The target is large ribosomal subunit protein uL22 from Deltaproteobacteria, or possibly one domain of it.

Target sequence: MEASATLRNIRISAKKMGPVLKLVRGRSLNQALAQLRFTPRKGAKILQKVMESARANAFEKQIDVDNLKVKTVFVNKGPTMFRIMTRQRGMAHRIQKRMSHVTVVLED

Starting nanobody, numbered sequentially along the chain: DVQLQESGGGLVQAGGSLRLSCAASGSTFSIYFMGWWRQAPGKEREFVARIDDEGSTTLADSVKGRFTISIDSAENTLALQMNRLKPEDTAVYYCFALGFRVYWGQGTQVTVSS

In silico complex, binder last:
Amino acid sequence: MEASATLRNIRISAKKMGPVLKLVRGRSLNQALAQLRFTPRKGAKILQKVMESARANAFEKQIDVDNLKVKTVFVNKGPTMFRIMTRQRGMAHRIQKRMSHVTVVLED
Amino acid sequence: DVQLQESGGGLVQAGGSLRLSCAASGSTFSIYFMGWWRQAPGKEREFVARIDDEGSTTLADSVKGRFTISIDSAENTLALQMNRLKPEDTAVYYCFALGFRVYWGQGTQVTVSS
């Protein structure tokens, strides 16, 4: 039995998410959450939220949430947002705001 | 540990309303979701509603538009407002919390007469 969750349009690059995903691959859900709690990166808080949502989805399916493990975790590049910022004499600059989609799949 | 105490169940006529409450105490800072399940006699438990720590809610299709889940910040309690009740809503309603583990309340009986 599997359960998954995805957070979309997260303001973090896929490049910055990758190292955080490595912390949880192949681990039980409880070990992964414990690791993330003590990881002081923005991506760790994001991943914790996705994993908690996946756990809640498993719970809805009546899956035993005490024995879940991380089956798959991945990040996809989302849309790139642009902001206009003036710098000199009203000249406009475009600043790229990269976004990502993070997915967690849990299995019993 | 987290302790959950339900209240507000009872007998109501079809079309009526009830409001269930669930007080959480203990080590509540680790709770990411709270919600309600129900179990009618002779049936499997079914999910009713949940709310996360940012106020985002999910309701089962069978209760959408009739039930509302919320956190009462003034009383620091989880609430389930149940409107337009049907006999099919008759069940024991259990509060749950998802923290380091699953925590359950004792259940409160809701009976909807026709």
């Amino acid at each position: 039995m599997e359960a998954s969750a995805t957070l979309r349009n997260i303001r973090i690059s896929a490049k910055k998410m990758g190292p955080v995903l490595k912390l949880v691959r192949g681990r039980s859900l409880n070990q992964a959450l414990a690791q993330l709690r003590f990881t002081p990166r923005k991506g760790a808080k994001i991943l914790q939220k996705v994993m908690e949502s996946a756990r809640a989805n498993a719970f809805e399916k009546q899956i035993d949430v005490d024995n879940l493990k991380v089956k798959t975790v991945f990040v996809n590049k989302g849309p790139t947002m642009f902001r206009i910022m003036t710098r000199q004499r009203g000249m406009a600059h475009r600043i790229q705001k990269r976004m990502s989609h993070v997915t967690v799949v849990l299995e019993d | 540990d987290v302790q959950l105490q339900e209240s507000g169940g009872g007998l109501v006529q079809a079309g009526g309303s009830l409001r269930l409450s669930c007080a959480a105490s203990g080590s509540t800072f680790s709770i990411y979701f709270m919600g309600w399940w129900r179990q009618a006699p002779g049936k499997e438990r079914e999910f009713v509603a949940r709310i996360d720590d940012e106020g985002s809610t999910t309701l089962a299709d069978s209760v959408k538009g009739r039930f509302t889940i919320s956190i009462d910040s003034a009383e620091n309690t989880l609430a389930l407002q149940m409107n337009r009740l049907k006999p099919e809503d008759t069940a024991v309603y259990y509060c749950f919390a998802l923290g380091f583990r699953v925590y359950w309340g004792q259940g409160t009986q809701v009976t909807v007469s026709s």

Every structure and outcome here is a computed prediction about the interface, and none is a laboratory measurement.

## Glutamine at 29

What happens when F29Q puts a polar amide in the nanobody's CDR1? The prediction is essentially unchanged from the reference, the best design so far, which for now is the starting sequence. Neither Phe29 nor Gln29 keeps a stable contact with the target. The binder's Tyr32 now rests against the target's Gln48, to no evident benefit, and Phe29 stays.

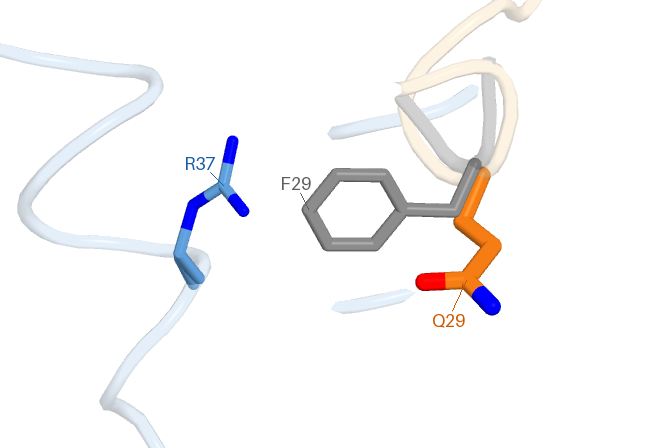
F29Q is shown near Arg37, with the old side chain in gray, the new one in orange and the target's residues in blue. The close-ups each come from a single predicted structure, whose polar contacts are dashed; only those that persist from model to model count as bonds in the text.

## Aspartate at 99

How does CDR3 take G99D, which adds an acidic side chain? The result is a large predicted loss. Gly99 hydrogen-bonds through its backbone to the target's Arg55, and an aspartate might seem a natural partner for that arginine. Yet the variant cannot be placed on the target with confidence. The loop may need glycine's small size or its freedom to bend, so the reference keeps it.

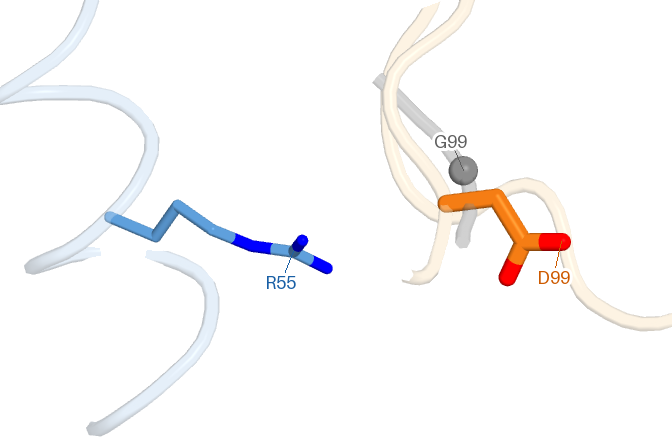
G99D is shown with the target's Arg55.

## Tyrosine at 100

What does F100Y do, adding a hydroxyl to the next residue of CDR3? It brings neither a predicted gain nor a loss. Phe100 only grazes the target's Arg37 and Arg55, whereas Tyr100 lies against Arg37. Aromatic rings often pair well with arginine, but this closer contact earns nothing detectable, and the mutation is left behind.

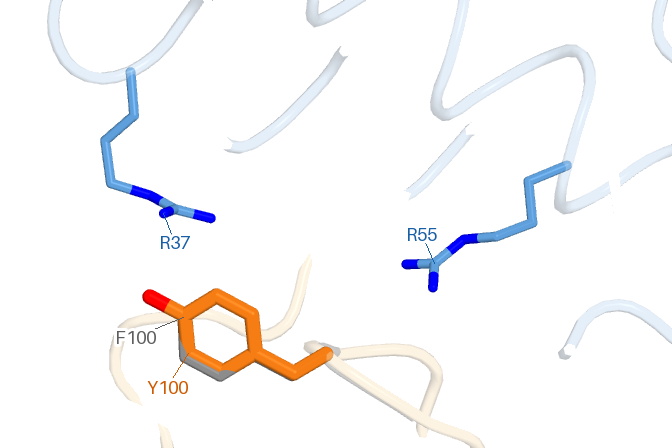
F100Y is shown with the target's Arg37 and Arg55.

## Methionine at 33

What if F33M exchanges a CDR1 ring for a flexible hydrophobic chain? That gives a predicted loss. Phe33 sits against Glu52, Ser53 and Ala56 on a target helix, while the methionine variant has no reliable modelled placement. Hydrophobic character alone seems insufficient here, and Phe33 remains.

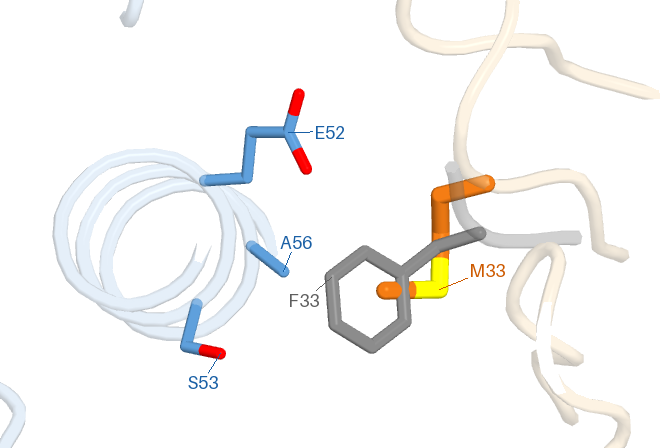
F33M is shown with the target's Glu52, Ser53 and Ala56.

## Histidine at 96

How does the design respond to F96H, which brings a smaller, polar ring to the base of CDR3? It suffers a large predicted loss. Phe96 gathers around the target's Phe59 together with the binder's Trp37, Leu98, Val102 and Trp104. With histidine, the arrangement of the complex becomes uncertain. A polar ring plausibly fits poorly in this hydrophobic cluster, and the reference stands.

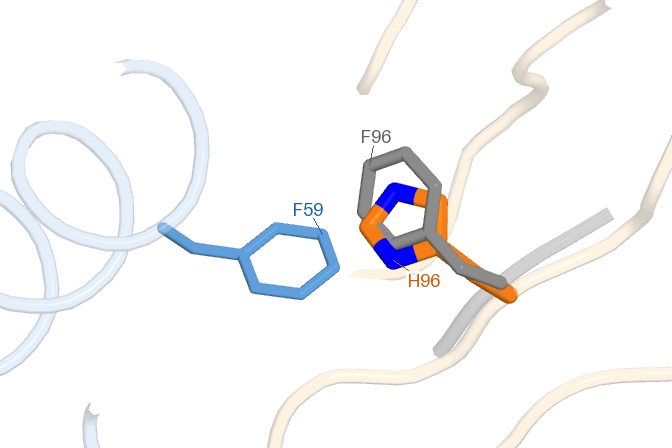
F96H is shown with the target's Phe59.

## Leucine at 96

And what of F96L, which keeps the position hydrophobic but removes the ring? Here too the predicted loss is large. The reference's ring-to-ring contact with the target's Phe59 gives way to a complex that cannot be modelled confidently. Taken with histidine, this suggests that the site wants a broad, flat and nonpolar side chain, so Phe96 is retained.

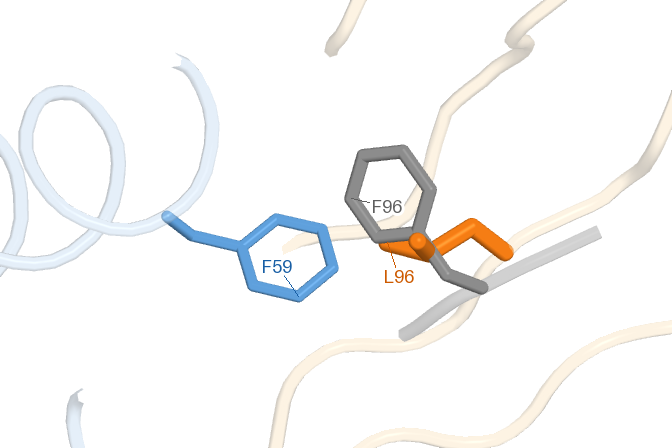
F96L is shown with the target's Phe59.

## Isoleucine at 29

What comes of F29I, a branched hydrophobic residue in CDR1? The prediction holds level. Like the phenylalanine it replaces, Ile29 forms no lasting contact with the target. Polar and nonpolar replacements are both tolerated, which suggests that little depends on this side chain. The starting sequence is still the reference.

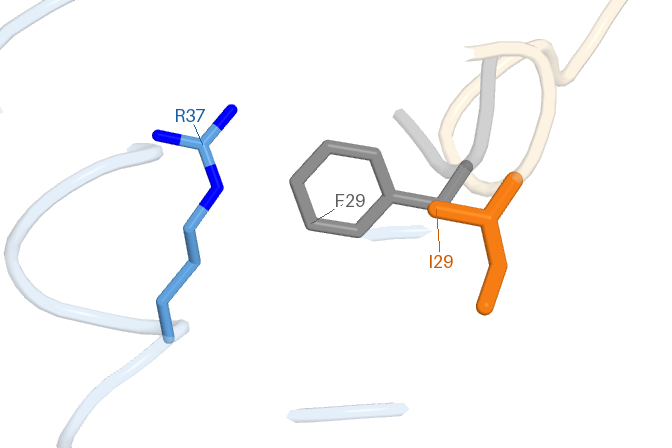
F29I is shown near the target's Arg37.

## Serine at 32

What follows when Y32S shrinks a CDR1 tyrosine to a serine? A large predicted gain follows, and this variant becomes the reference. Tyr32 hydrogen-bonds to the target's Gln48 and leans on Glu52. Ser32 gives up the hydrogen bond but still touches Glu52.

The lost bond cannot by itself explain an improvement. One possibility is that the bulky ring hinders the loop's fit against the helix, at a cost greater than its hydrogen bond repays.

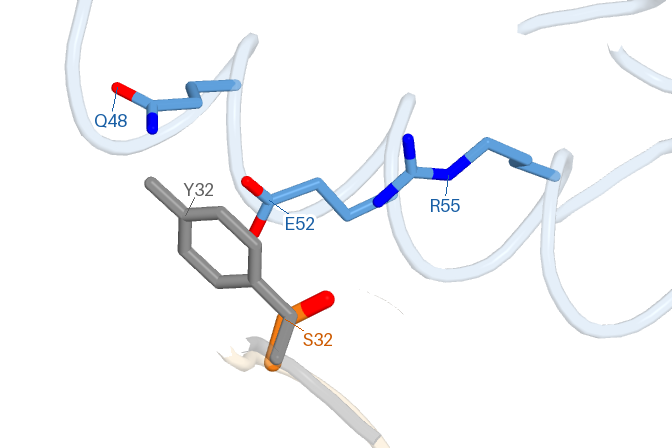
Y32S is shown with the target's Gln48, Glu52 and Arg55.

## Isoleucine at 33

With Ser32 in place, how does its neighbor handle F33I? The variant shows a large predicted loss. In this reference Phe33 covers the target's Ser53 and Ala56, but Ile33 reaches only Ala56, and the binder's Ser32 loses touch with Glu52. A bulky branched chain may sit awkwardly on the helix and disturb the residue beside it. The mutation is dropped.

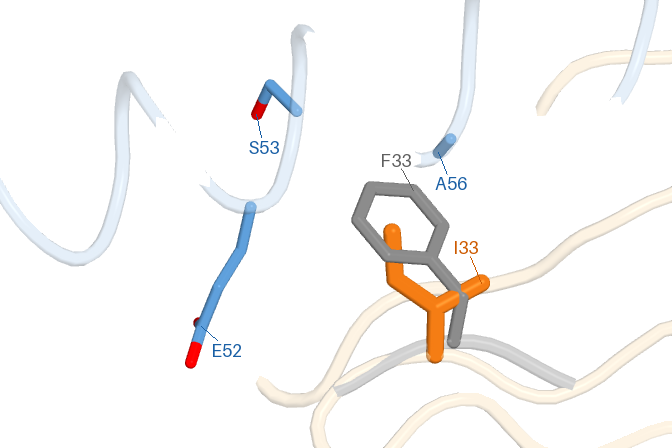
F33I is shown with the target's Glu52, Ser53 and Ala56.

## Serine at 52

What is the effect of D52S, which removes a negative charge from the binder's CDR2? It yields a predicted gain and is carried forward alongside Y32S. Neither Asp52 nor Ser52 holds a steady contact with the target, so direct contacts do not explain the result. The binder's Asp53 and Glu54 lie next in the loop, and thinning this acidic run might help its shape or its approach to the target's Glu52, though that is conjecture.

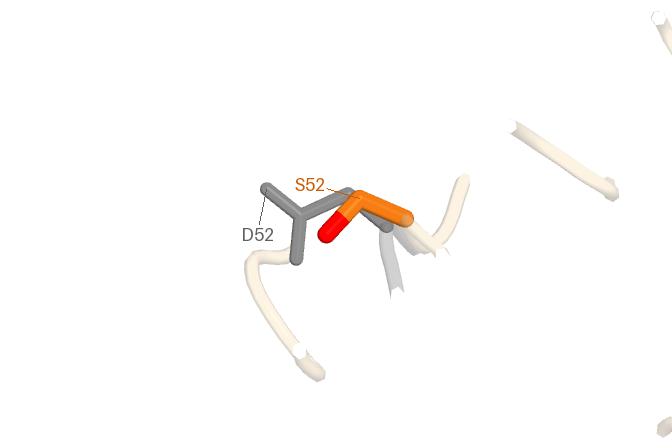
D52S is shown with no target residue close enough to be drawn.

## Asparagine at 100

What happens if F100N replaces the CDR3 ring with a small amide? The prediction scarcely moves. Phe100 lies against the target's Arg37 in the current reference, while Asn100 merely brushes Asn30, Arg55 and Asp66. The binder's Leu98 also picks up contact with Arg55. Either the changes offset each other or the ring contributes little, and the reference keeps Phe100.

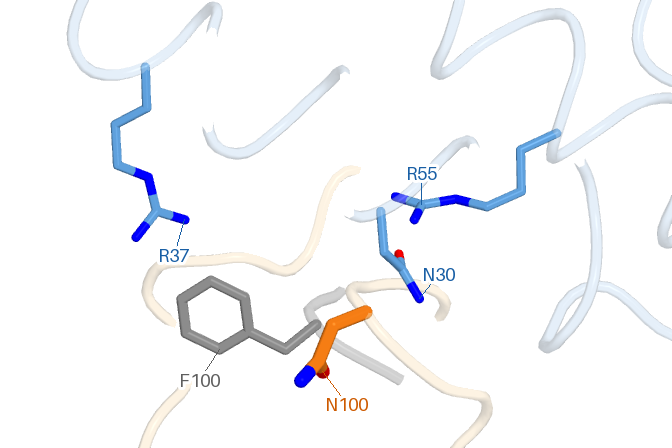
F100N is shown with the target's Asn30, Arg37 and Arg55.

## Glycine at 32

Where does S32G lead, removing this CDR1 side chain altogether? It leads to a predicted loss. In the reference that includes D52S, Ser32 both touches the target's Glu52 and hydrogen-bonds to Arg55. Gly32 maintains neither contact and may also loosen the loop. Smaller is apparently helpful only up to a point, and serine stays.

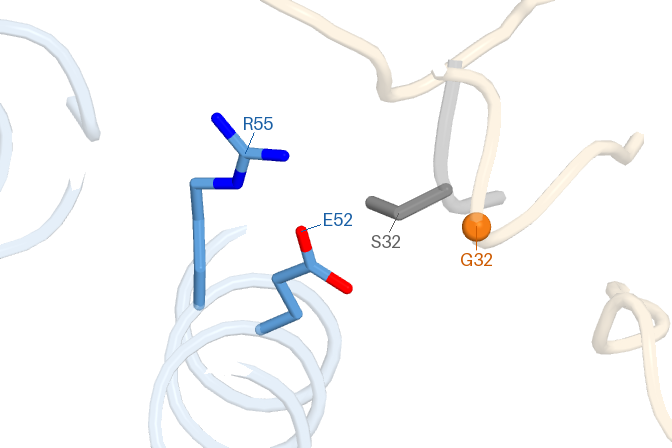
S32G is shown with the target's Glu52 and Arg55.

## Tyrosine at 32

What does S32Y do, restoring the original residue now that CDR2 has changed? It produces a large predicted loss. Tyr32 recovers its hydrogen bond to the target's Gln48 and still meets Glu52, but serine's bond to Arg55 disappears. The binder's Glu54 also stops resting against the target's Lys49. The preference for serine over tyrosine thus holds with either aspartate or serine at binder position 52, and Ser32 is kept.

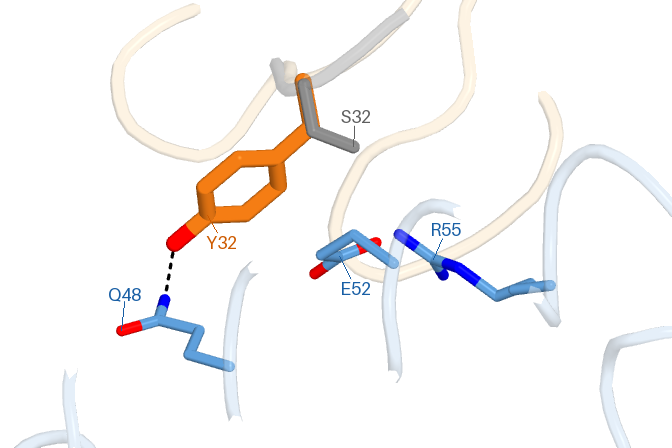
S32Y is shown with the target's Gln48, Glu52 and Arg55.

## Threonine at 33

How does F33T fare, with a small polar residue in place of the CDR1 ring? It comes out about even with the reference. Phe33 spans the target's Glu52, Ser53 and Ala56, whereas Thr33 only skims Ala56, and the binder's Leu98 gains contact with Arg55.

A ring is therefore not essential in these predictions. Threonine may be small and polar enough to avoid the poor fit inferred for methionine and isoleucine. It offers no advantage, however, and is not adopted.

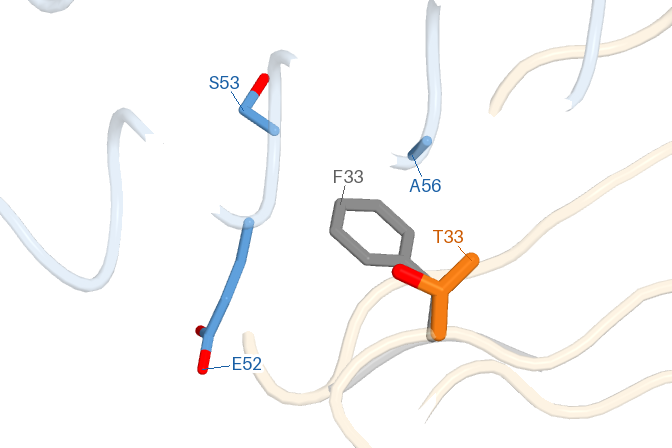
F33T is shown with the target's Glu52, Ser53 and Ala56.

## Arginine at 100

What if F100R introduces a positive charge into CDR3? No appreciable change is predicted. The ring's contact with the target's Arg37 is replaced by two like charges close together, and the binder's Glu54 loses contact with Lys49. Repulsion might be expected, but long, flexible side chains can often let water screen their charges. This position seems permissive, and the reference is unchanged.

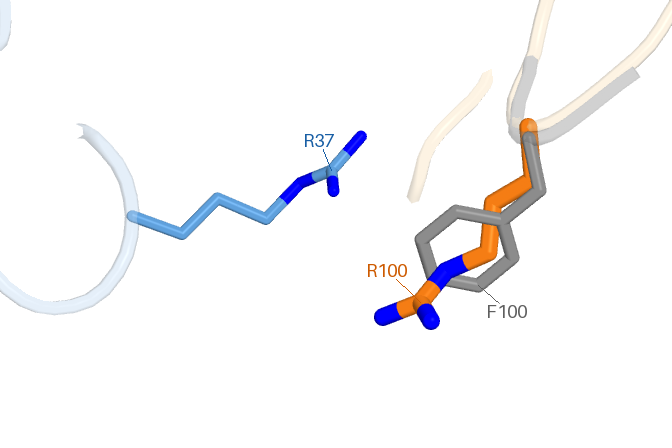
F100R is shown with the target's Arg37.

## Tyrosine at 99

How does G99Y turn out, placing a large, uncharged ring in CDR3? The predicted loss is large. Tyr99 preserves the backbone hydrogen bond to the target's Arg55, but over in CDR1, Phe33 loses contact with Glu52. Keeping that bond is evidently not enough. Since aspartate and tyrosine both do badly, limited room or a backbone shape suited to glycine is a likelier explanation than charge alone. Gly99 remains.

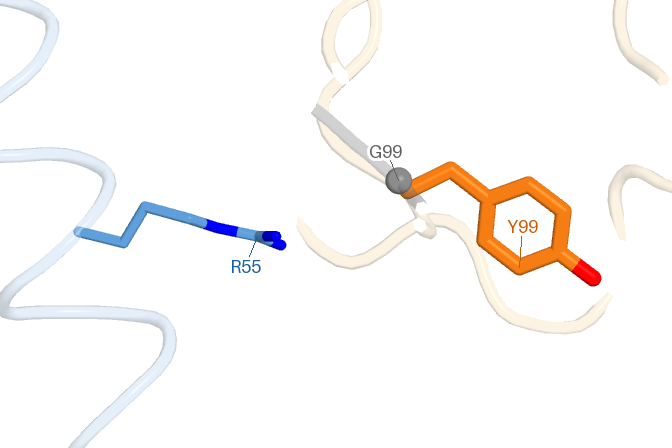
G99Y is shown with the target's Arg55.

## Histidine at 33

What results from F33H, which makes the CDR1 ring smaller and polar? This variant registers a predicted gain and takes over as the reference. His33 keeps phenylalanine's contacts with the target's Glu52 and Ala56 while letting go of Ser53. In CDR3, new backbone hydrogen bonds join Phe100 to the target's Asn30 and Val102 to its Asp66.

A compact polar ring may suit a surface that puts a glutamate beside an alanine. The distant bonds suggest that it also lets the whole nanobody settle a little differently.

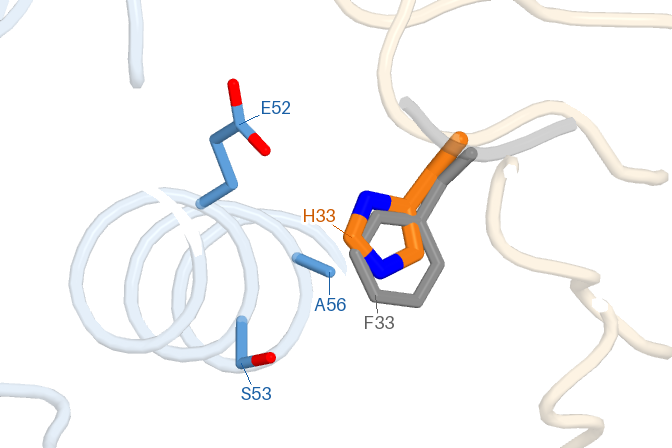
F33H is shown with the target's Glu52, Ser53 and Ala56.

## Isoleucine at 96

With His33 present, what does F96I do at the base of CDR3? It brings a predicted loss. Ile96 still contacts the target's Phe59, but the backbone bonds from Phe100 to Asn30 and from Val102 to Asp66 both vanish. Phenylalanine may help position the loop as well as meet the target's ring. None of its tested replacements matches it, so it stays.

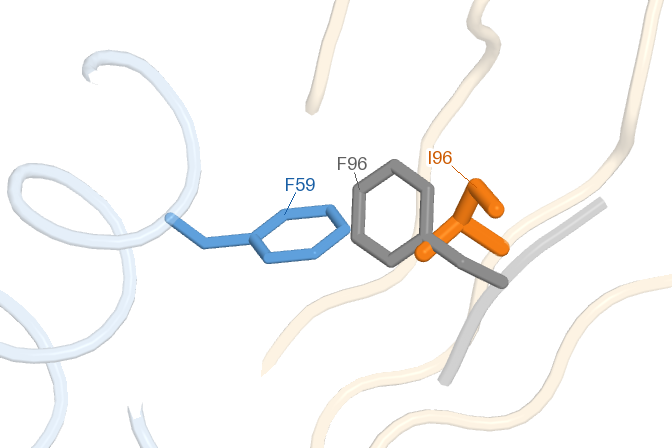
F96I is shown with the target's Phe59.

## Leucine at 33

What happens when H33L swaps the polar ring for a branched hydrocarbon? The outcome is a large predicted loss. His33 rests on the target's Glu52 and Ala56, while Leu33 makes only glancing contact with Ala56. The binder's Phe100 also loses its backbone bond to Asn30. A like-charge encounter between the binder's Asp53 and the target's Glu52 disappears, but any relief is insufficient. Leucine joins methionine and isoleucine as a seemingly poor fit, and His33 is retained.

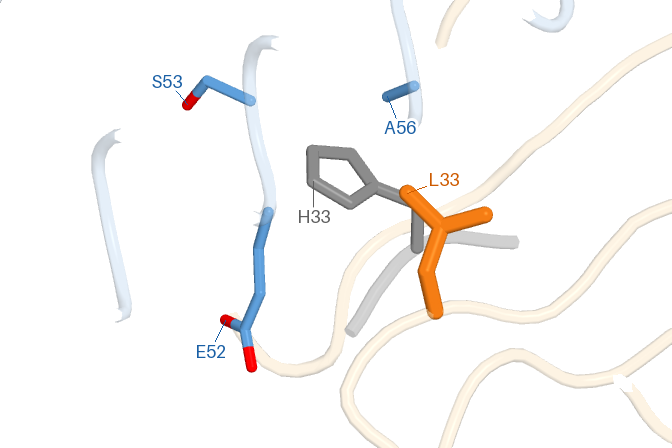
H33L is shown with the target's Glu52, Ser53 and Ala56.

## What the target wants

Which design comes out best overall? It carries Y32S, D52S and F33H, with a large predicted gain over the start and a confidently modelled interface.

Final sequence: DVQLQESGGGLVQAGGSLRLSCAASGSTFSISHMGWWRQAPGKEREFVARISDEGSTTLADSVKGRFTISIDSAENTLALQMNRLKPEDTAVYYCFALGFRVYWGQGTQVTVSS

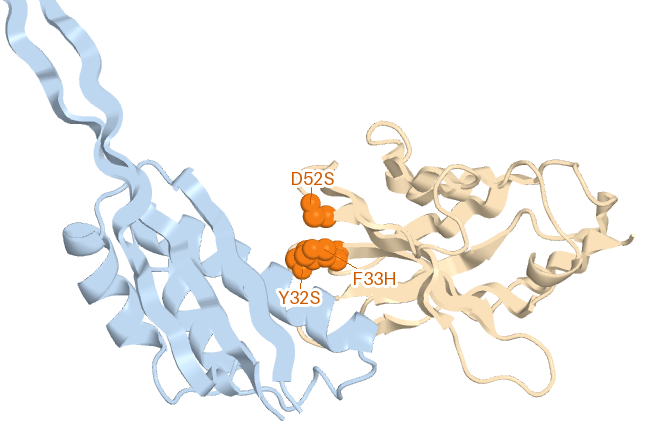
The whole final complex is shown with the target in pale blue, the binder in pale orange and the side chains that differ from the start as orange spheres.

The predictions favor a hydrophobic cluster around the target's Phe59, formed by the binder's Trp37, Phe96, Leu98, Val102 and Trp104. Of these, only position 96 is tested, and it prefers phenylalanine to histidine, leucine or isoleucine. Nearby, position 99 favors glycine, whose backbone bonds to the target's Arg55.

Along the target helix bearing Glu52, Arg55 and Ala56, the predictions favor compact polar residues in CDR1. Serine does best at 32, where tyrosine seems too bulky and glycine offers no side-chain contact. Histidine does best at 33, with phenylalanine and threonine behind it. In CDR2, serine is preferred to aspartate at 52, although it makes no steady contact.

Other polar contacts are present but untested. The binder's Arg50 forms a salt bridge with the target's Glu60 and hydrogen-bonds to Asn57 and the backbone of Ala56, while its Asp53 pairs with the target's Lys49. Binder positions 29 and 100 tolerate every replacement tried, even though in the final model Phe29 touches the target's Arg37 and the backbone of Phe100 bonds to Asn30.

Above all, the predictions argue against bulk at 32, nonaromatic hydrophobic chains at 33, replacing the phenylalanine at 96 and adding a side chain at 99.